Client: My target is an oxidoreductase from Stappia, possibly just one domain of it: MVLLCLASASGVAAGQRADGVVLTIDGKIAGEGPRQFTLDDLEAMERESFTTWTPWHDAPVTFEGVPLAALMKHVGARGHLVSAKALNNYYVEYRDFDFARYKPIVAYKADGAYMEISDKGPLFVIFPFDSDPELRSATYLALSIWQLRWMTVQ

The starting minibinder is: MRKLSLKEIRKELKLLIKFLKKLKNVFKNNPQAKGKVLAFFKYLAEIAEQNPKLSEEDKEDVRKIIKLFKELGVKEKKLEKLKKAFKVD

Predicted complex (target, then binder):
């Protein structure tokens, strides 16, 4: 009886946290076939966090996620073009892009909480706009992408 | 967060025109794309409202952006508020 109640309360809103594949990466990467990631897979990788203003929020937000540079290294990306596509078909192209210089992350948390699909989740490519004056530009706002689902290395 | 300079605002207006033309041609009615650039344009409008020194070329760029947003279905009342903030006709 008591054990059942403890088991029922054991997870962070487990029914609301995405438990399946949230990101698929394919193309010119190491190994055979696409790489697929759950939130557990992403949270096991290198983690970065920053607080930043955005034009989409009323106050600064603390984002937590995987550095995009680290993710590309993890999959052994060997191309010149990284295409990223959202659930609603918005896409961006990172052509010869210096991920280590500009330090975008694939965020899976905002202000300590997982982001739901209805609230720009589960994954949000976001730049640390407050850390570098160059980032406060339409260029990097357009290169940010919420509801990220697919990436292709070419 | 520091305010954008007049030179930076001018540069960003030209970048917005470029993105809106791409958005119109490639991402017609995409809520994420439209929402992103509209939010940034509103941010620029807030800064410009405190800076009365936009040139006539800058104001023409603002008018072009307004026209592109109208073509993307942004409501006329919102567009009039933005024109007022940039001090354009």
């Amino acid at each position: 009886m008591v054990l059942l109640c403890l088991a029922s309360a054991s997870g962070v809103a487990a029914g609301q946290r995405a438990d399946g594949v949230v990101l698929t990466i394919d193309g010119k990467i190491a190994g055979e076939g696409p790489r697929q990631f759950t939130l557990d897979d992403l949270e096991a990788m290198e983690r970065e966090s920053f607080t930043t203003w955005t034009p989409w929020h009323d106050a600064p937000v603390t984002f937590e996620g995987v550095p995009l540079a680290a993710l590309m290294k993890h999959v052994g990306a060997r191309g010149h073009l990284v295409s990223a596509k959202a659930l609603n078909n918005y896409y961006v192209e990172y052509r010869d892009f210096d991920f280590a210089r500009y330090k975008p992350i694939v965020a899976y948390k905002a202000d300590g909480a997982y982001m739901e699909i209805s609230d720009k989740g589960p994954l949000f490519v976001i730049f640390p706009f407050d850390s570098d004056p160059e980032l406060r530009s339409a260029t990097y706002l357009a290169l940010s992408i919420w509801q990220l689902r697919w990436m292709t290395v070419q | 967060m520091r305010k954008l300079s007049l030179k930076e605002i001018r540069k960003e207006l030209k970048l917005l025109i470029k993105f809106l033309k791409k958005l119109k041609n490639v991402f017609k009615n995409n809520p994420q794309a439209k929402g992103k650039v509209l939010a940034f344009f509103k941010y620029l409008a807030e800064i410009a409202e405190q800076n009365p020194k936009l040139s006539e070329e800058d104001k023409e760029d603002v008018r072009k952006i307004i026209k592109l947003f109208k073509e993307l279905g942004v409501k006329e009342k919102k567009l009039e508020k933005l024109k007022k903030a940039f001090k354009v006709d």

Where does it sit?

Consultant: The target's site spans a strand carrying Tyr90 and Tyr91, a helical patch around Ala138, Leu141 and Ala142, and loops bearing Trp56 and Trp146. The binder covers it with two helices and their connecting loop. All structures and outcomes here are computed predictions, plausible but unmeasured.

Client: Does replacing binder Ala33 with Glu and Lys36 with Gly improve binding, or is it a liability?

Consultant: It's a large predicted liability. In the binder's second helix, Ala33 rests against target Tyr90, while Lys36 lies among target Trp56, Tyr90 and Trp146 and hydrogen-bonds to the Ser144 backbone. The mutant cannot be placed reliably, and neither replacement can be blamed alone.

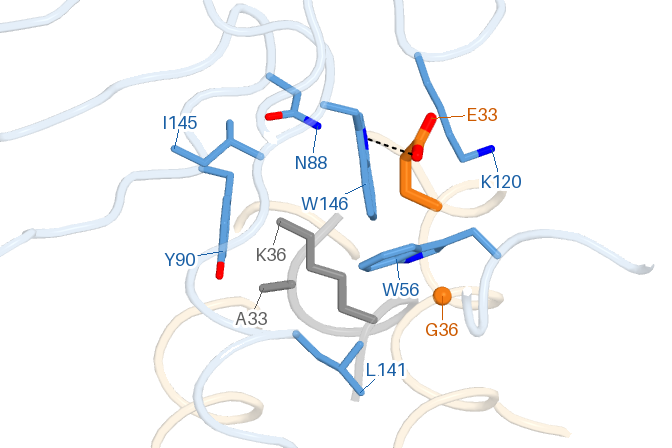
Ala33 to Glu and Lys36 to Gly near target Trp56, Tyr90 and Trp146, with old side chains gray, new ones orange and target residues blue. Here and below, any dashes link polar atoms that lie close in one sampled model; the text follows the consensus of the predictions, so the two can differ.

Client: Would Leu16 to Val with Gly35 to Glu make a weaker binder?

Consultant: Much stronger, in fact, by prediction. Val16 only grazes target Ala138, which leucine leans against. Gly35 has no consistent partner, whereas Glu35 forms a salt bridge with target Lys120 and lies against Trp146. That charge pairing plausibly helps, though it isn't isolated. This mutant becomes the working design.

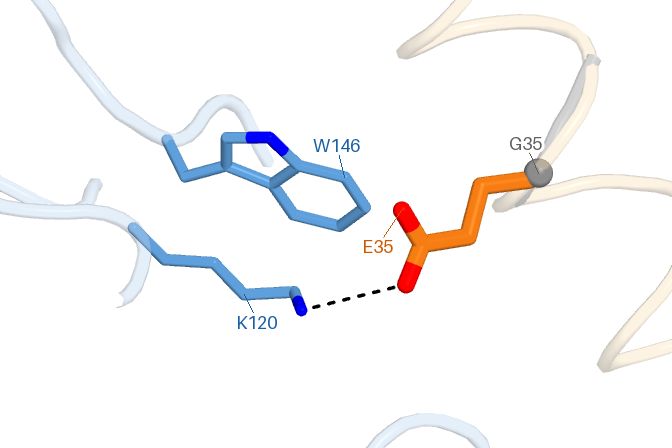
Gly35 to Glu beside target Lys120 and Trp146.

Client: Does Asn30 to Asp retain, exceed or fall short of the working design's binding?

Consultant: It's predicted to fall short. This binder loop position still touches target Tyr90 but loses its hydrogen bond to the Asn88 backbone, and binder Gln32 loses its bond to that residue too. The site probably suits asparagine's amide, which can donate a hydrogen bond where aspartate cannot.

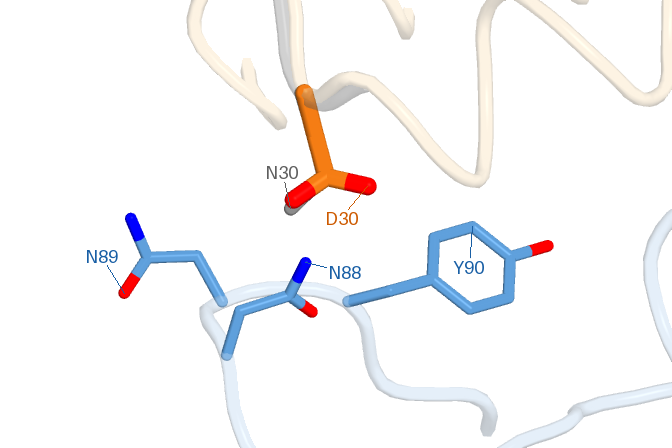
Asn30 to Asp near target Asn88 and Tyr90.

Client: How do Arg2 to Gln, Glu35 to Arg and Lys36 to Val affect the bound state?

Consultant: The modelled bound state is greatly destabilised. Gln2 makes fuller contact with target Pro133, but Arg35 puts a positive charge beside target Lys120, and the short Val36 gives up target Tyr90 and the Ser144 bond. Repulsion and lost reach may both contribute.

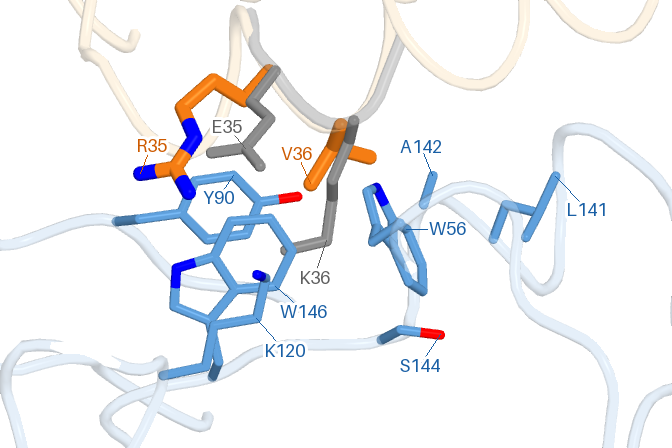
Glu35 to Arg and Lys36 to Val near target Lys120, Ser144 and Trp146.

Client: Is Lys36 to Arg alone an improvement or a liability?

Consultant: A severe predicted liability. Lysine fits among the target's aromatic rings, while the mutant has no dependable bound arrangement. Positive charge alone seems insufficient, and arginine's broad tip may not fit.

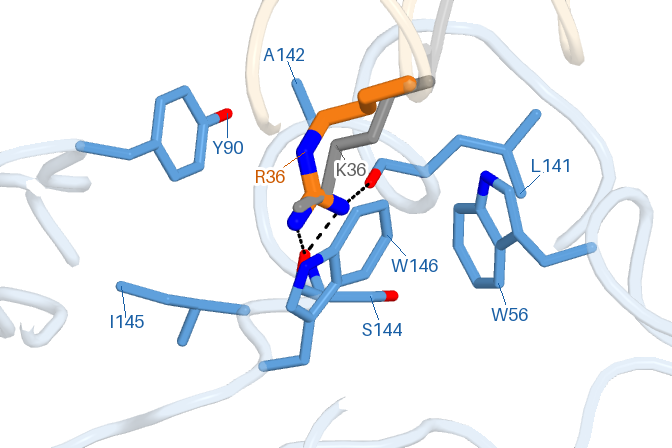
Lys36 to Arg among target Trp56, Tyr90 and Trp146.

Client: I wonder whether Phe40 to Leu weakens binding.

Consultant: No, it's expected to strengthen it. Phenylalanine meets target Ser137, Ala138 and Leu141, and leucine keeps only Ala138. Some hydrogen bonds elsewhere disappear, but binder Phe19 gains target Ala138 and Thr139, and binder Arg2 settles against target Pro133. The smaller side chain may let the first helix seat better. Leu40 joins the working design.

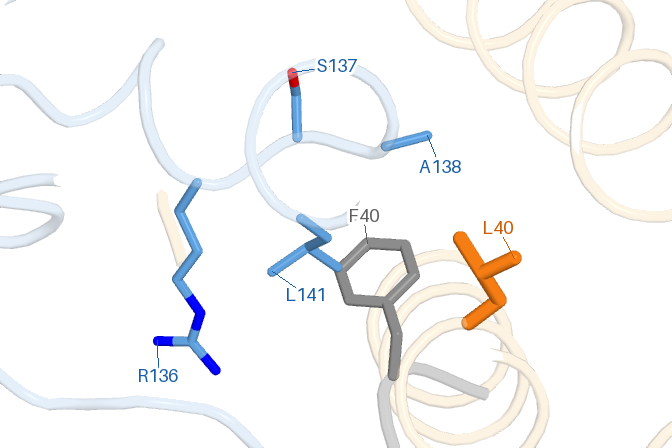
Phe40 to Leu beside target Ser137, Ala138 and Leu141.

Client: How does a mutant with Val16 to Phe, Phe27 to Tyr and Gln32 to Arg measure up?

Consultant: Its computed binding falls far short. Phe16 reaches target Ala138, and Tyr27 bonds to the target's Tyr91 backbone. However, Arg32 trades its bond to target Trp146 for one to Gln147, and binder positions 30, 32 and 33 all leave target Tyr90. Uncovering that ring may outweigh the gains.

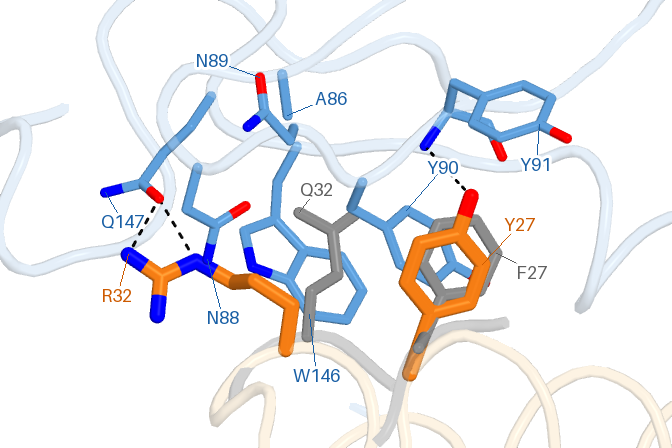
Phe27 to Tyr and Gln32 to Arg near target Tyr90, Tyr91 and Gln147.

Client: What does Glu46 to Ile do to the bound state?

Consultant: Its predicted stability is about the same. A salt bridge with target Arg136 gives way to nonpolar contact with target Trp53, perhaps an even exchange. The working design keeps Glu46.

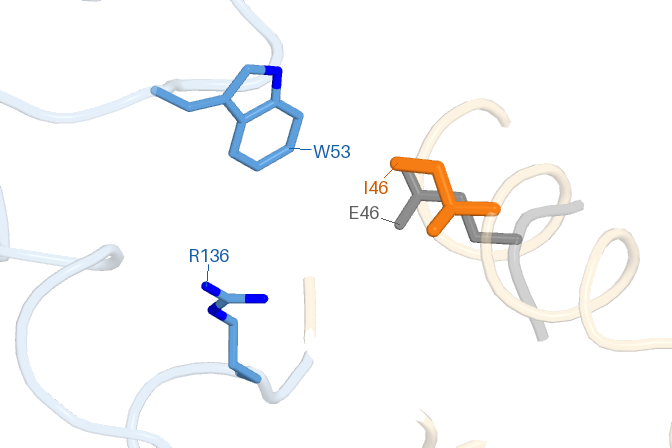
Glu46 to Ile near target Trp53 and Arg136.

Client: Does Leu40 to Gln help or hurt?

Consultant: It hurts predicted binding badly. Glutamine keeps target Ala138 and adds Leu141, but binder Arg2 and Phe19 lose the contacts that come with leucine. A polar amide probably sits poorly on this nonpolar patch.

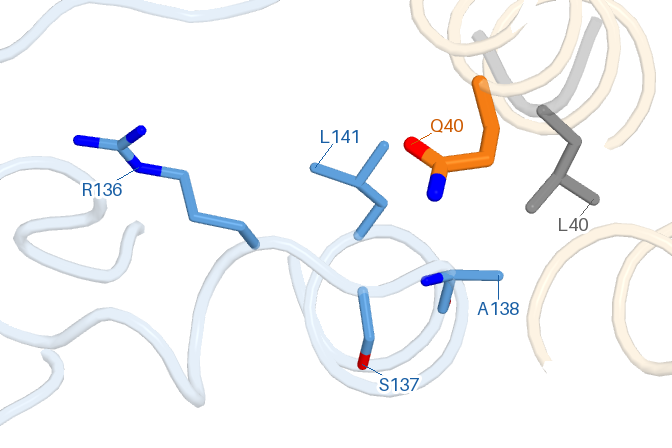
Leu40 to Gln beside target Ala138 and Leu141.

Client: Is the binder weaker with Val16 to Ile and Phe19 to His?

Consultant: Yes, much weaker in the model. Position 16 loses its faint touch on target Ala138. His19 keeps that alanine but lets go of target Thr139 and Ala142. A smaller, more polar ring may cover this helix less well, although the replacements aren't separated.

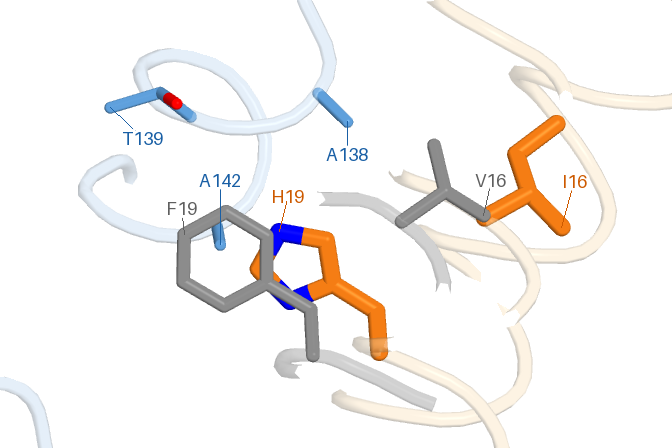
Val16 to Ile and Phe19 to His near target Ala138, Thr139 and Ala142.

Client: Do Lys36 to Tyr, Tyr43 to Thr and Glu46 to Asp together match, beat or trail the working design?

Consultant: They trail far behind in predicted binding. Tyr36 keeps the bond to target Ser144 but lacks lysine's bond to Tyr90. Thr43 withdraws from target Ser137 and Ala138, just brushing Leu141, and Asp46 loses the bridge to target Arg136. Any of these could contribute.

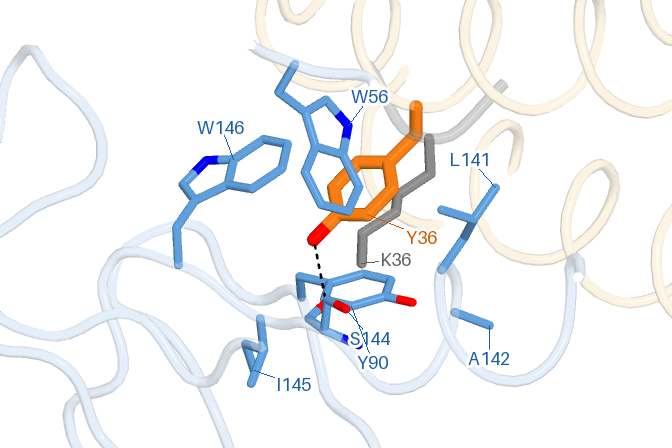
Lys36 to Tyr among target Trp56, Tyr90, Ser144 and Trp146.

Client: How would you characterise Phe19 to Glu, Phe27 to Met and Ala39 to Phe?

Consultant: They strongly destabilise the computed complex. Phe39 keeps target Pro55 and Trp56 and adds Leu141 and Ala142. Yet Glu19 loses target Ala138 and Thr139, and Met27 leaves target Tyr90 and Tyr91. Removing both original rings is a likely cost.

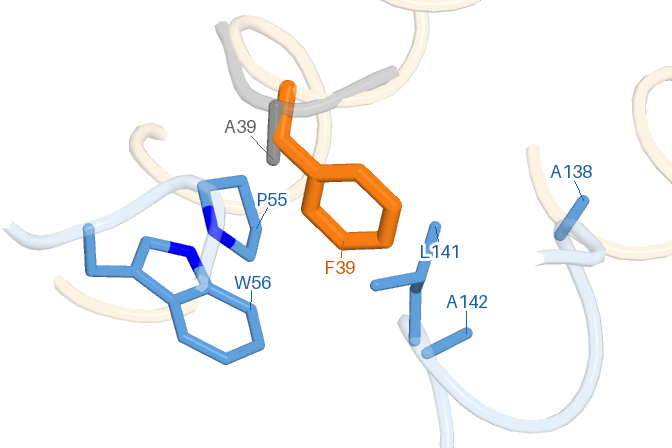
Ala39 to Phe near target Pro55, Trp56, Leu141 and Ala142.

Client: Is Asn30 to Tyr an asset or a liability?

Consultant: A major liability, the prediction says. Asparagine bonds to the target's Asn88 backbone beside Tyr90, whereas tyrosine yields no trustworthy placement. Its ring may be too bulky there.

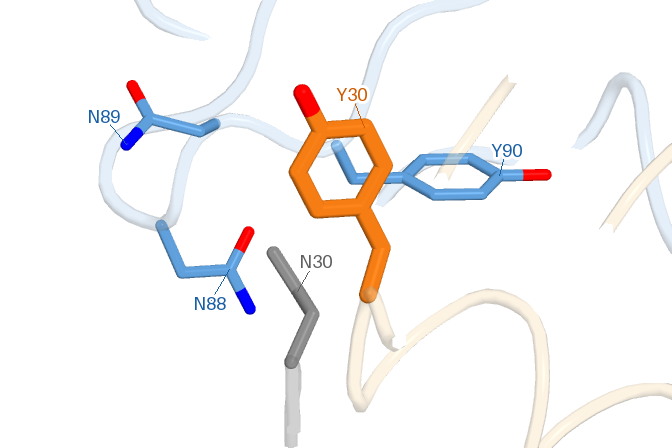
Asn30 to Tyr beside target Asn88 and Tyr90.

Client: Might Leu15 to Phe, Pro31 to Leu and Tyr43 to Leu make it weaker?

Consultant: Not weaker; stronger, as modelled. Leu15 skims target Ala138 and Thr139, while Phe15 covers both plus Ala142, taking over some contacts from binder Phe19. Position 31 still just brushes target Asn88, and Leu43 preserves tyrosine's contacts with target Ser137, Ala138 and Leu141. Phe15 is a plausible contributor, but nothing isolates it. All three enter the working design.

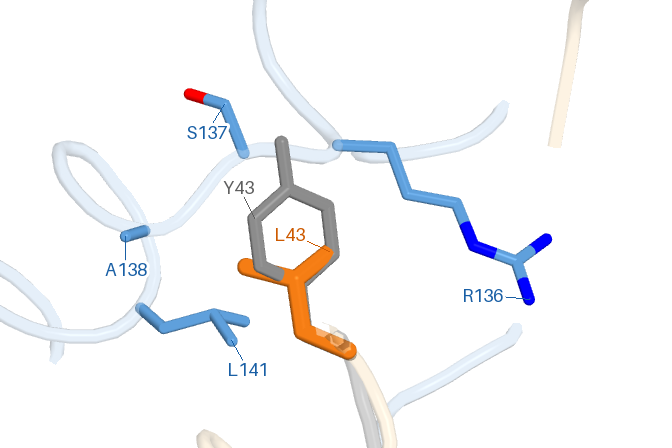
Tyr43 to Leu beside target Ser137, Ala138 and Leu141.

Client: Where do Lys22 to Pro, Asn30 to His and Gln32 to Asn leave binding?

Consultant: Far short of the working design, by prediction. His30 and Asn32 preserve the backbone bonds to target Asn88 and Trp146, so the contacts explain little. Pro22 loses a light touch on target Tyr91 and might distort the binder's first helix.

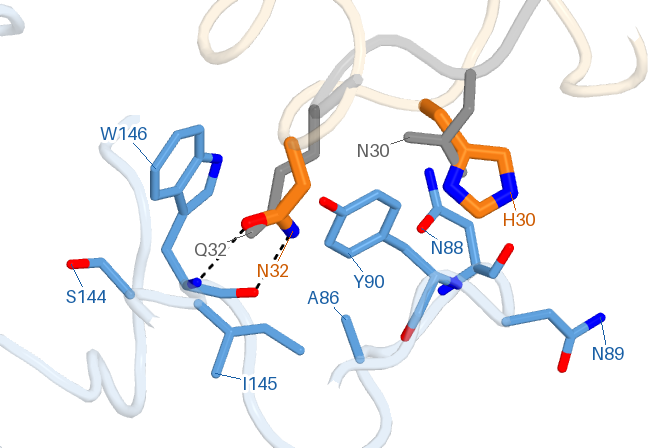
Asn30 to His and Gln32 to Asn near target Asn88, Tyr90 and Trp146.

Client: What is the impact of Glu12 to Met with Phe27 to Leu?

Consultant: The predicted bound state is sharply destabilised. Met12 touches target Ala138 but loses glutamate's bond to its backbone, and Leu27 parts from target Tyr90 and Tyr91. Either loss could matter.

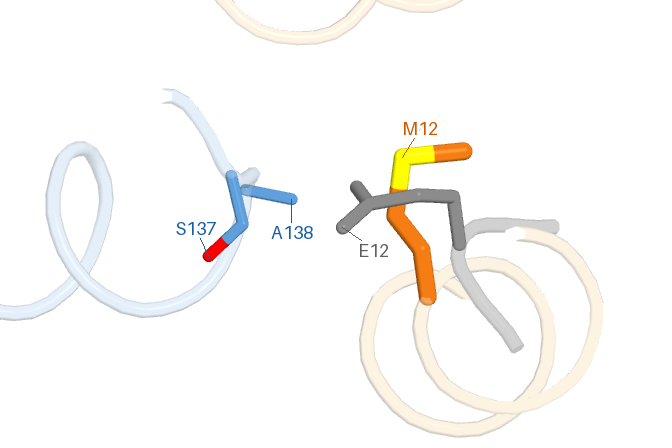
Glu12 to Met beside target Ser137 and Ala138.

Client: Which design comes out best overall?

Consultant: The one carrying Leu15 to Phe, Leu16 to Val, Pro31 to Leu, Gly35 to Glu, Phe40 to Leu and Tyr43 to Leu. It's predicted to bind far better than the start: MRKLSLKEIRKELKFVIKFLKKLKNVFKNNLQAKEKVLALFKLLAEIAEQNPKLSEEDKEDVRKIIKLFKELGVKEKKLEKLKKAFKVD

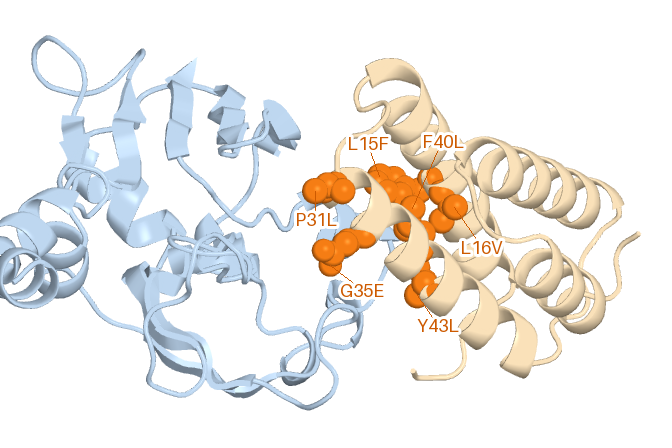
The final complex, with the target pale blue, the binder pale orange and side chains that differ from the start as orange spheres.

Client: So what does this target want from a binder?

Consultant: From single replacements, the predictions favor binder Lys36 among the target's aromatic rings, Asn30 bonding to the target's Asn88 backbone, and a moderately sized, nonpolar Leu40 against target Ala138. Binder position 46 accepts either glutamate or isoleucine.

Less certainly, since these come from combined replacements, they favor an acidic Glu35 opposite target Lys120, aromatic Phe15 and Phe19 over the target's helical patch, and Phe27 and Gln32 against target Tyr90.

They argue against replacing the binder's Lys36, even with arginine, and against charge or bulk at 30, a positive charge at 35, polar side chains at 19 or 40, and losing the ring at 27.